# Substitutions in a minibinder against HisH

The target is the imidazole glycerol phosphate synthase subunit HisH from Thermoproteaceae.

Target sequence: MIVGVVDYTVGNIGSVLTALKRAGAVPVVVKGVEEAGRVDAVVLPGVGTYEAAYALARQFKEVVLEKPTLAICLGMQLLFESSEEGGGQGLGVFKGRVERIKARKVPNIGWRYTHVVKNSEIIAEGYYYYLHSYGVRWGENEAYTAYIKLEEKYVAAVERGHIIGVQFHPERSGRTGLELIKRFLAVAKR

Starting binder sequence: SRRLAAVLANRTNIEKLLVLAADLIEEYERVKDRDRAEADEIEDEAQLTFLYLAILDVTSPEFTDDSWRRQQAFPPRLQAAMQ

Predicted complex (target, then binder):
Amino acid sequence: MIVGVVDYTVGNIGSVLTALKRAGAVPVVVKGVEEAGRVDAVVLPGVGTYEAAYALARQFKEVVLEKPTLAICLGMQLLFESSEEGGGQGLGVFKGRVERIKARKVPNIGWRYTHVVKNSEIIAEGYYYYLHSYGVRWGENEAYTAYIKLEEKYVAAVERGHIIGVQFHPERSGRTGLELIKRFLAVAKR
Amino acid sequence: SRRLAAVLANRTNIEKLLVLAADLIEEYERVKDRDRAEADEIEDEAQLTFLYLAILDVTSPEFTDDSWRRQQAFPPRLQAAMQ
């Protein structure tokens, strides 16, 4: 299964590429929509700044809507309507606004228990690795699959059809994260 | 931090990282009510130690089922101590 990892040209995507390979995918780096059109699934990685990532990711909106997509950390945030980080717009796939999190320590770094509130073939409860300063406040929404509890509840995962977003880094979450990636690949094959 | 860096400088040793992770949680419990700044630094070092263990679980053939069982307990233990 060929999986295109979008290269925002800022940040290091090596850990995502390695995790996809360990999960049994054939990862390829994609820099344009034409290359992304040839892959079986797409990953929006969680590296870089919001503004730099949005400038490129906006070109991939149709690919995200058409192909199985896993969006990680910053990549998940790009799927929302807007972000306080740099006053940026989002792709608007999911309702909600990205804002600076309210937590005892910011950024939120480390292992947090992720609470799943809707049945999912991909997202399972457990401890995952988080590294972020911005997030989406939890609320009632059909797409909001999971949350973490800081000073307030924040969206940890969103799902709509073949589009999956996670605030945590499954590529850095060891076996638990690897199993999530494997489930994404299995669902994407169907 | 100094302790994690010292362990990593001696080539990867899974047992030393497992011992360090447990020791950091116990130290956090001892200082959390006396010195918030020190407790926060210990938490950060613990979280990073857990990350290295998680990476070794998927990359190292020397990571055993027992290593996995022990590692899985660390995030819940730290979270409980933080409450």

Every structure and binding effect described here is a computed prediction, not a measurement.

## 1. D40G/Q47I/F50H

With D40G/Q47I/F50H, the binder is predicted to bind far worse than the starting design, our baseline. All three positions lie on its third helix. In the baseline, D40 forms a salt bridge with target R104, Q47 hydrogen-bonds to the backbone of target W111, and F50 packs against that tryptophan. Glycine has no charge, isoleucine's side chain cannot hydrogen-bond, and histidine is more polar than phenylalanine. The variant cannot be placed reliably, and any of these losses could be responsible.

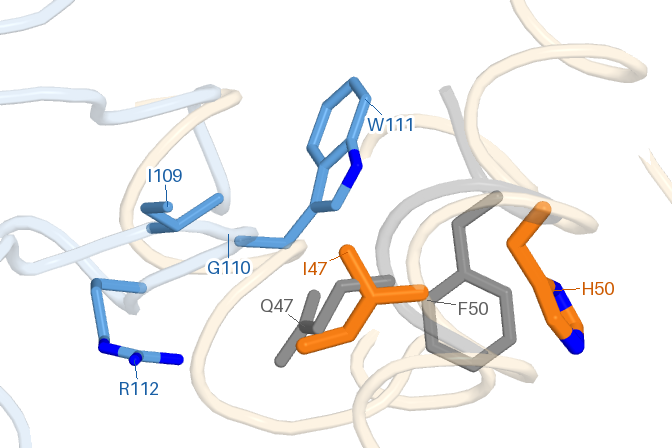
Q47I and F50H, overlaid on the earlier design's pose near target G110 and W111, with old side chains gray, new ones orange and target residues blue. The close-ups each come from a single predicted structure, whose polar contacts are dashed; only those that persist from model to model count as bonds in the text.

## 2. R36Y/F50Y/P75R

R36Y/F50Y/P75R is also predicted to bind far worse. Replacing binder R36 removes a positive charge near target R104, which sounds helpful. But F50Y adds a hydroxyl beside target W111, and P75R, on the fourth helix, puts a long, charged side chain where proline rested against target W111 and Y127. That aromatic surface may tolerate polarity poorly, though we have no trustworthy pose to check.

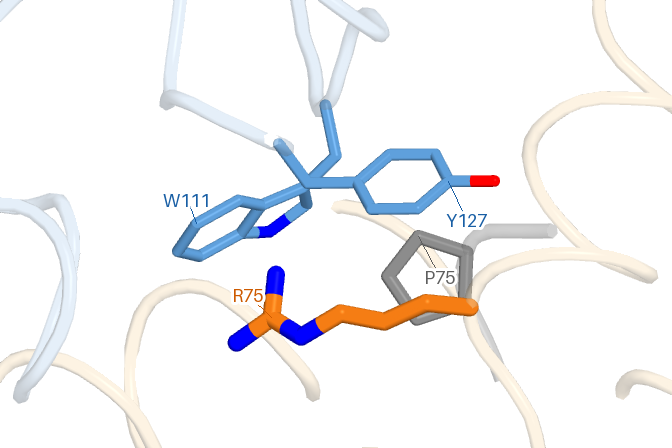
P75R beside target W111 and Y127.

## 3. P75A/P76A/Q79E

P75A/P76A/Q79E is predicted to bind better. Both alanines pack against target Y127, as the prolines did, although position 75 loses W111. Binder E79 keeps the glutamine's hydrogen bond to Y127, adds one to the backbone of target Y113, and lies against target R112. Elsewhere, binder V58 gains packing with target R22 and L178, while binder E43 loses its salt bridge to R112.

Alanine generally suits a helix better than proline, and glutamate suits a positive neighborhood. Either could explain the gain. We carry all three substitutions into a new baseline.

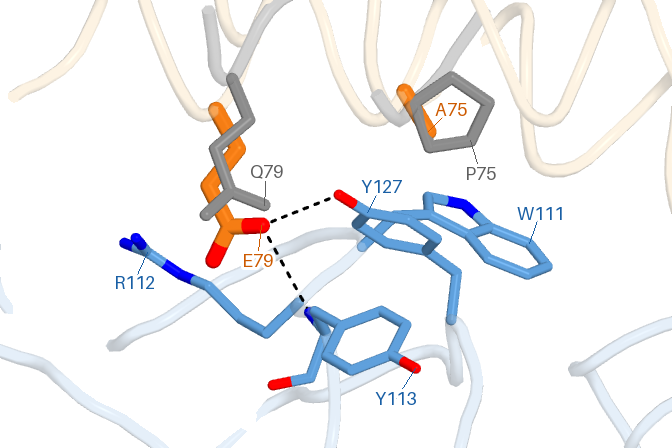
Q79E and P75A with target W111, R112, Y113 and Y127.

## 4. D40T/E43W/Q71A

For D40T/E43W/Q71A, the prediction is much worse binding. In the baseline, binder D40 rests against target K105, and E43 forms salt bridges with R104 and K105. Binder Q71 only grazes target W111. No dependable pose emerges, but stripping two negative charges from beside a positive loop is a plausible cause.

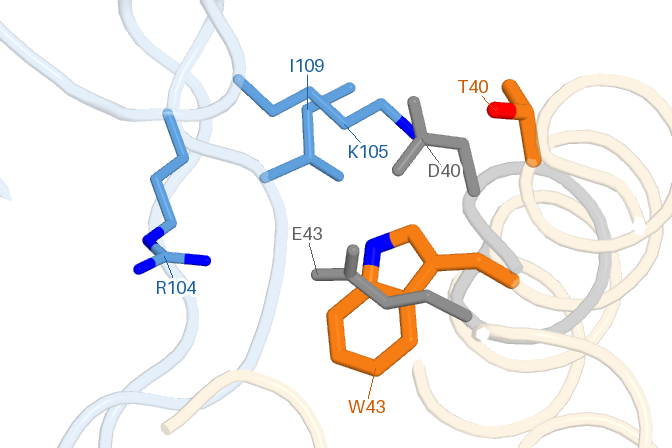
E43W and D40T near target R104, K105 and I109.

## 5. D40E/F50Q/Q72W

D40E/F50Q/Q72W is predicted to bind much worse. Binder W72 packs against target Y127, which the glutamine hardly reached. However, E40 keeps the aspartate's charge while nearly losing touch with target K105, and Q50 meets target W111 with a polar amide in place of a nonpolar ring. Whatever the new tryptophan offers, it does not rescue the combination.

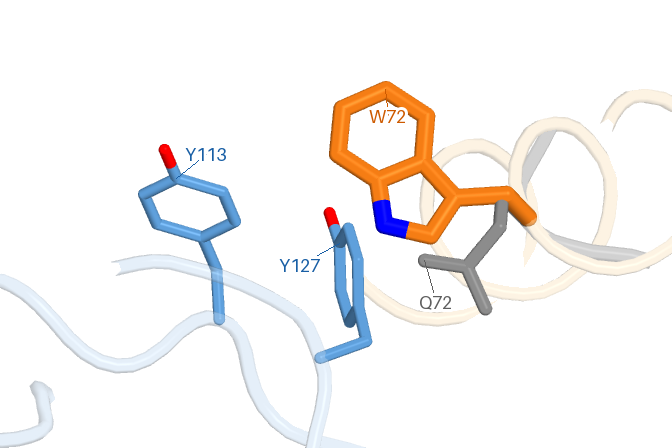
Q72W beside target Y113 and Y127.

## 6. D40E/F50N/Q71D

Predicted binding is again far worse with D40E/F50N/Q71D, and the binder finds no convincing placement. Asparagine shortens the side chain that covered target W111 and makes it polar, while D71 brings a charge to the edge of the same ring. We might suspect that W111 needs a nonpolar partner, but this trial and the previous one also share D40E, so the causes remain entangled.

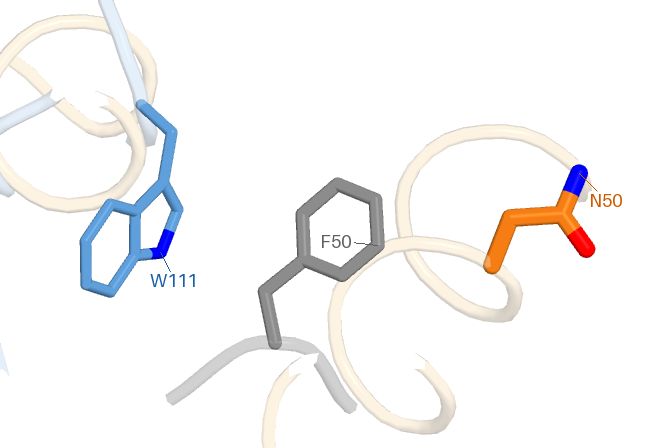
F50N, superimposed on the earlier design's pose, beside target W111.

## 7. A54G/W68F/M82A

A54G/W68F/M82A is predicted to bind worse. Removing the methyl group at binder position 54 reduces its packing against target W111 to a glancing contact with W111 and G174. Binder F68 lies against target R175, as the tryptophan did. Binder M82 only brushed target R104 and R112, and alanine retains just the slight contact with R104. Each side chain shrinks, so the combined loss of packing may matter.

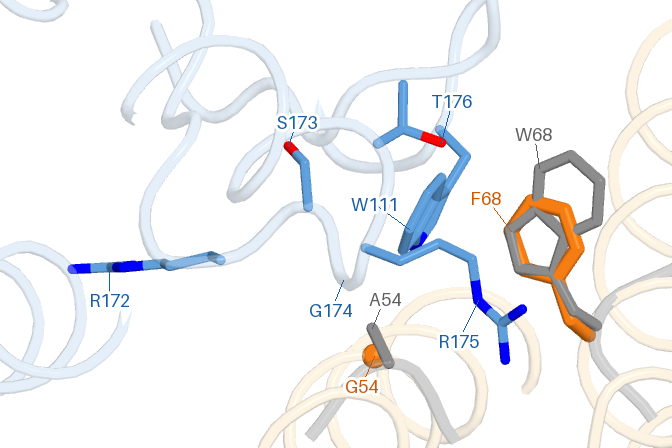
A54G and W68F with target W111 and the stretch from R172 to T176.

## 8. E43Y/W68A/M82Y

The combination E43Y/W68A/M82Y is predicted to bind far worse. Binder Y82 gains packing against target R104 and R112 and a hydrogen bond to the K105 backbone. But Y43 trades the glutamate's salt bridges with R104 and K105 for a hydrogen bond to R112, and A68 offers target R175 only a methyl group in place of a broad ring. The lost charge and surface probably outweigh the added contacts.

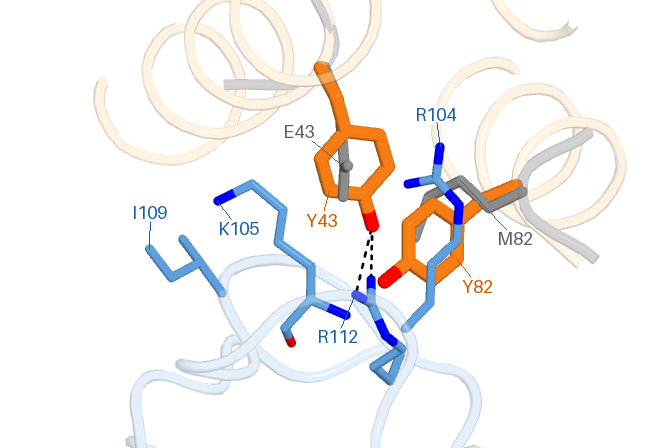
E43Y and M82Y among target R104, K105, I109 and R112.

## 9. D40Q/L51M/V58W

With D40Q/L51M/V58W, we get far worse predicted binding and no reliable pose. In the baseline, binder V58 nestles among target R22, G174 and L178, where tryptophan may be too large. D40Q also removes a charge beside target K105, and L51M puts a more flexible chain where leucine packed against target Y129 and R172. We cannot separate these effects.

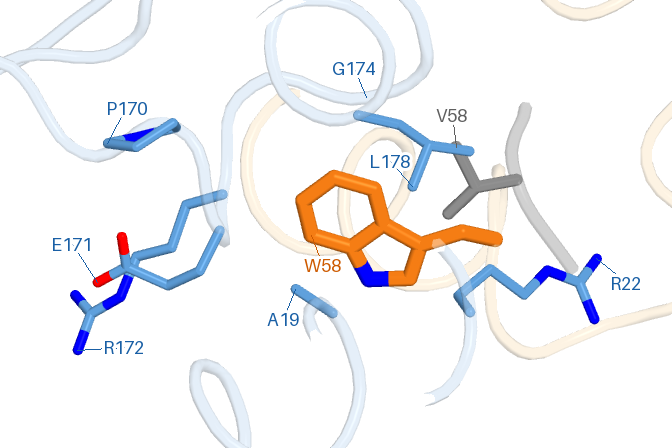
V58W near target R22, G174 and L178.

## 10. A54Q/D57E/V58S

A54Q/D57E/V58S is likewise predicted to bind far worse. Binder D57 holds target R175 through a salt bridge and a hydrogen bond to its backbone, an arrangement that a longer glutamate might upset. Q54 adds polar bulk beside target W111, and S58 gives up valine's nonpolar surface. The pose is too uncertain to tell us which matters.

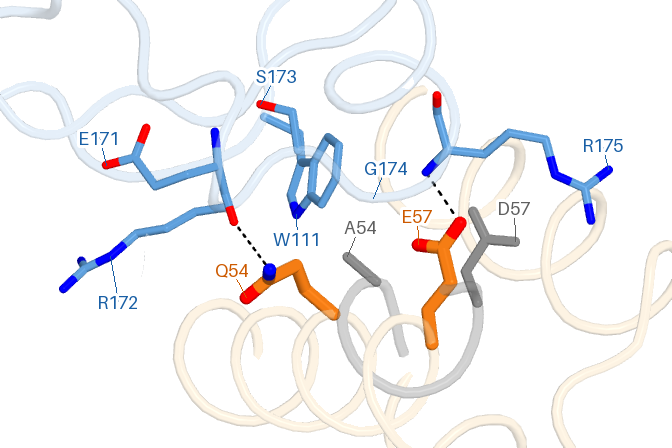
A54Q and D57E with target W111 and the stretch from E171 to R175.

## 11. R36A/V58S/Q71N

Binding is predicted to be much worse with R36A/V58S/Q71N. Binder S58 keeps the hydrogen bond from its backbone to target R22, but loses valine's packing against R22, G174 and L178. A36 removes the like-charge pairing with target R104 and makes no steady contact, while N71 remains marginal to target W111. The lost packing at 58 is the likeliest explanation, though binder E79 also loses its packing against target R112.

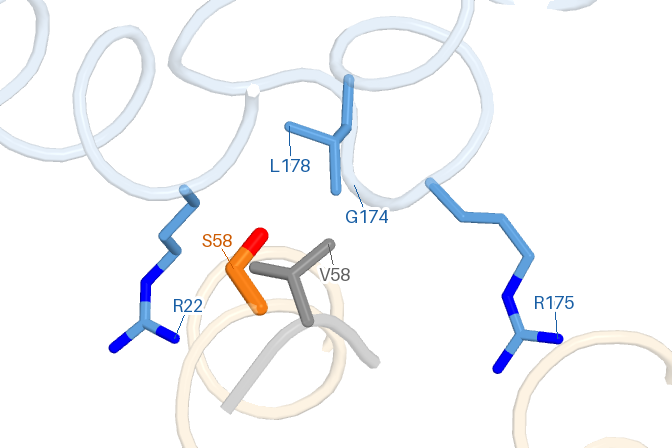
V58S with target R22, G174, R175 and L178.

## 12. F50L/A54G/W68F

F50L/A54G/W68F is predicted to bind better. Binder L50 keeps a nonpolar contact with target W111, G54 lightly touches W111 and G174, and F68 stays against target R175. Nearby, binder A75 regains W111 and V58 regains R175, while E43 now packs against target K105.

Recall that A54G/W68F fared worse alongside M82A in trial 7. The difference therefore lies in gaining L50, keeping M82, or both. Perhaps leucine lets the helices settle more closely around W111. All three substitutions join the baseline.

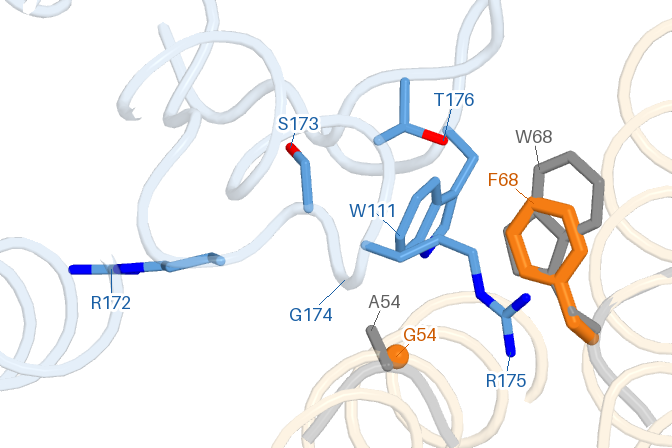
A54G and W68F beside target W111 and residues R172 through T176.

## 13. L50Y/V58A/E79F

For L50Y/V58A/E79F, predicted binding is far worse, with no credible pose. Tyrosine brings bulk and a hydroxyl to target W111. Alanine shortens the side chain that packed among target R22, G174, R175 and L178. Phenylalanine cannot make binder E79's hydrogen bonds to target Y127 and the Y113 backbone. Any of these could undermine the interface.

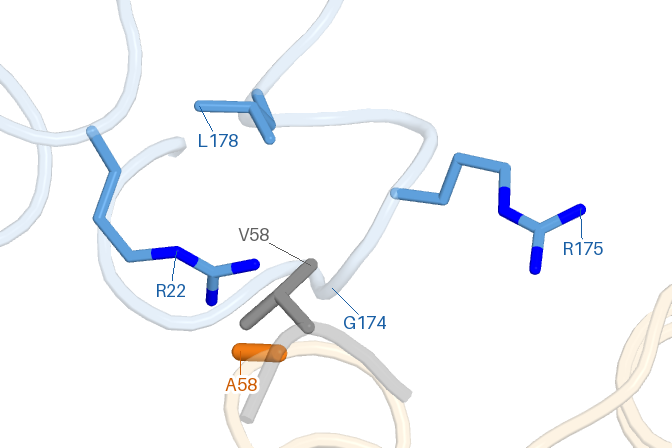
V58A near target R22, G174, R175 and L178.

## 14. L50E/E79S/M82S

L50E/E79S/M82S is predicted to bind much worse. Binder E50 hydrogen-bonds through its backbone to target W111, but loses leucine's packing. S79 seems too short to replace glutamate: the hydrogen bonds to target Y113 and Y127 disappear, as does the packing against R112. S82 merely skims target R104. Both helices appear to loosen their hold on the target's strands.

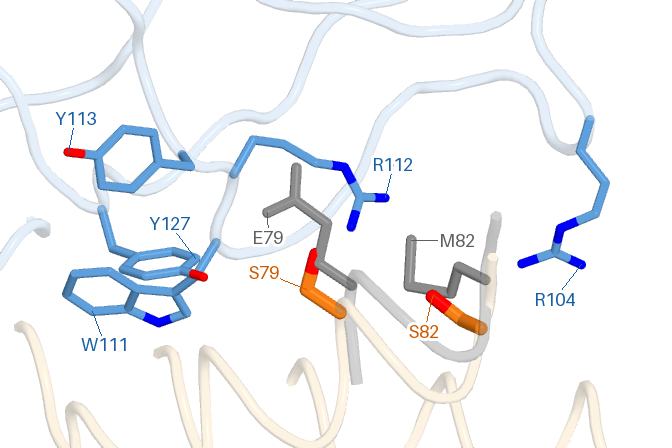
E79S and M82S with target R104, W111, R112, Y113 and Y127.

## 15. R30A/L51Q/F68R

The prediction for R30A/L51Q/F68R is far worse binding. Binder position 30, on the second helix, has no steady target contact before or after. Q51 preserves leucine's packing against target Y129 and R172 and adds a hydrogen bond to R172. R68, however, sets a positive charge against target R175, and binder D57 loses its salt bridge to that residue. Repulsion is a reasonable suspect, although burying a polar group at 51 may also be costly.

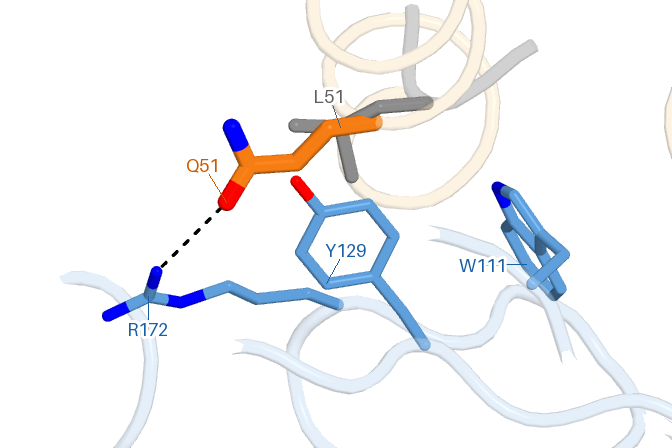
L51Q among target W111, Y129 and R172.

## 16. Q47M/L50E/M82W

Q47M/L50E/M82W is predicted to bind far worse. Binder M47 packs against target I109, giving up glutamine's contact with G110 and its hydrogen bond to the W111 backbone. E50 still packs against W111 and adds a hydrogen bond from its own backbone, but places a charge by the ring. W82 gains packing with target R104 and R112, while binder D40 loses its contacts with R104 and K105. Extra bulk seems a poor exchange for well-placed polar interactions.

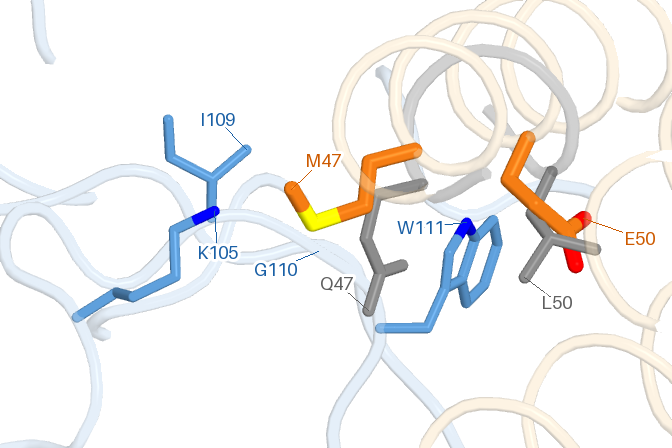
Q47M and L50E near target K105, I109, G110 and W111.

## 17. D44W/Q47M/G54T

With D44W/Q47M/G54T, the binder is again predicted to bind much worse. W44 trades a salt bridge with target K105 for packing against I109. M47 touches target I109 and G110 but again lacks the hydrogen bond to W111, while T54 packs against that tryptophan. Binder D40 switches its salt bridge from target R104 to K105. The added packing apparently fails to make up for the disrupted polar network.

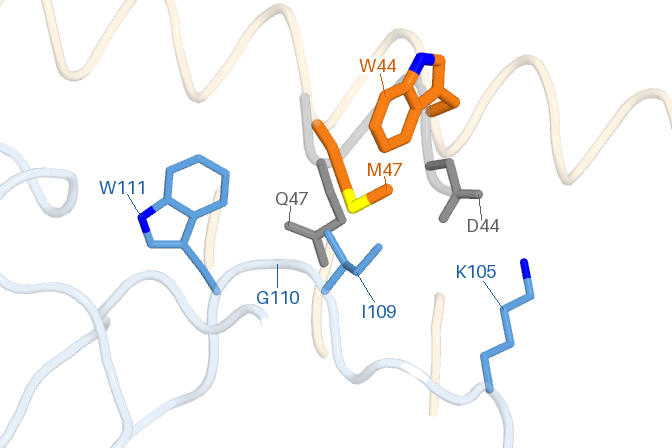
Q47M and D44W beside target K105, I109, G110 and W111.

## 18. L51N/D57Q/F68E

L51N/D57Q/F68E is predicted to bind far worse. Binder Q57 keeps the hydrogen bond to the backbone of target R175 but loses the salt bridge, which E68 now supplies. N51 retains target Y129 and loses R172, and binder V58 loses its packing against R175 and L178. Relocating the negative charge may be unable to compensate for the lost nonpolar surface.

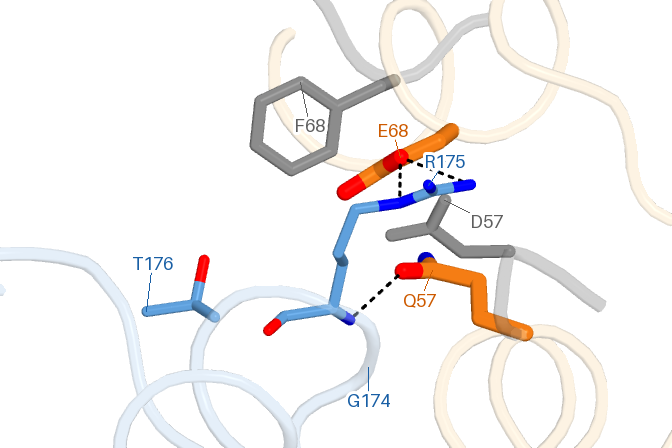
D57Q and F68E with target G174, R175 and T176.

## What this target wants from a binder

The best design comes from trial 12 and carries F50L/A54G/W68F/P75A/P76A/Q79E. It is predicted to bind far better than the starting design, with a confidently modelled interface.

Final binder sequence: SRRLAAVLANRTNIEKLLVLAADLIEEYERVKDRDRAEADEIEDEAQLTLLYLGILDVTSPEFTDDSFRRQQAFAARLEAAMQ

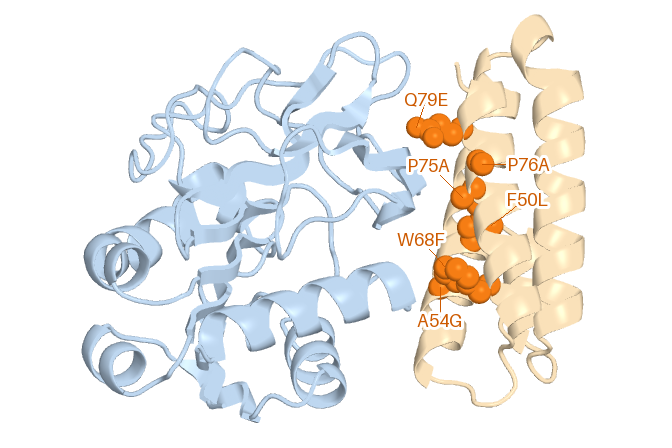
The whole final complex, with the target pale blue, the binder pale orange and side chains that differ from the start as orange spheres.

Because substitutions always came in groups, preferences at single positions are inferences. The predictions favor acidic side chains facing the target's positive residues: binder D40, E43 and D44 at R104 and K105, and binder D57 and D65 at R175. They also favor keeping binder Q47 to hydrogen-bond with the backbone of target W111, and binder E79 to reach target Y127 and the Y113 backbone.

Between these polar anchors, they favor nonpolar side chains of modest size. Binder L50 covers target W111, L51 meets Y129 and R172, and V58 fits among R22, G174, R175 and L178. Binder position 54 stays small, 68 presents an aromatic ring to target R175, and alanines at 75 and 76 rest against target Y127.

The predictions argue against polar or charged groups at binder positions 50 and 51, a larger or smaller residue at 58, and a positive charge facing target R175. They also discourage trading an established salt bridge or hydrogen bond for bulk, since several variants gain contacts and are still predicted to bind far worse.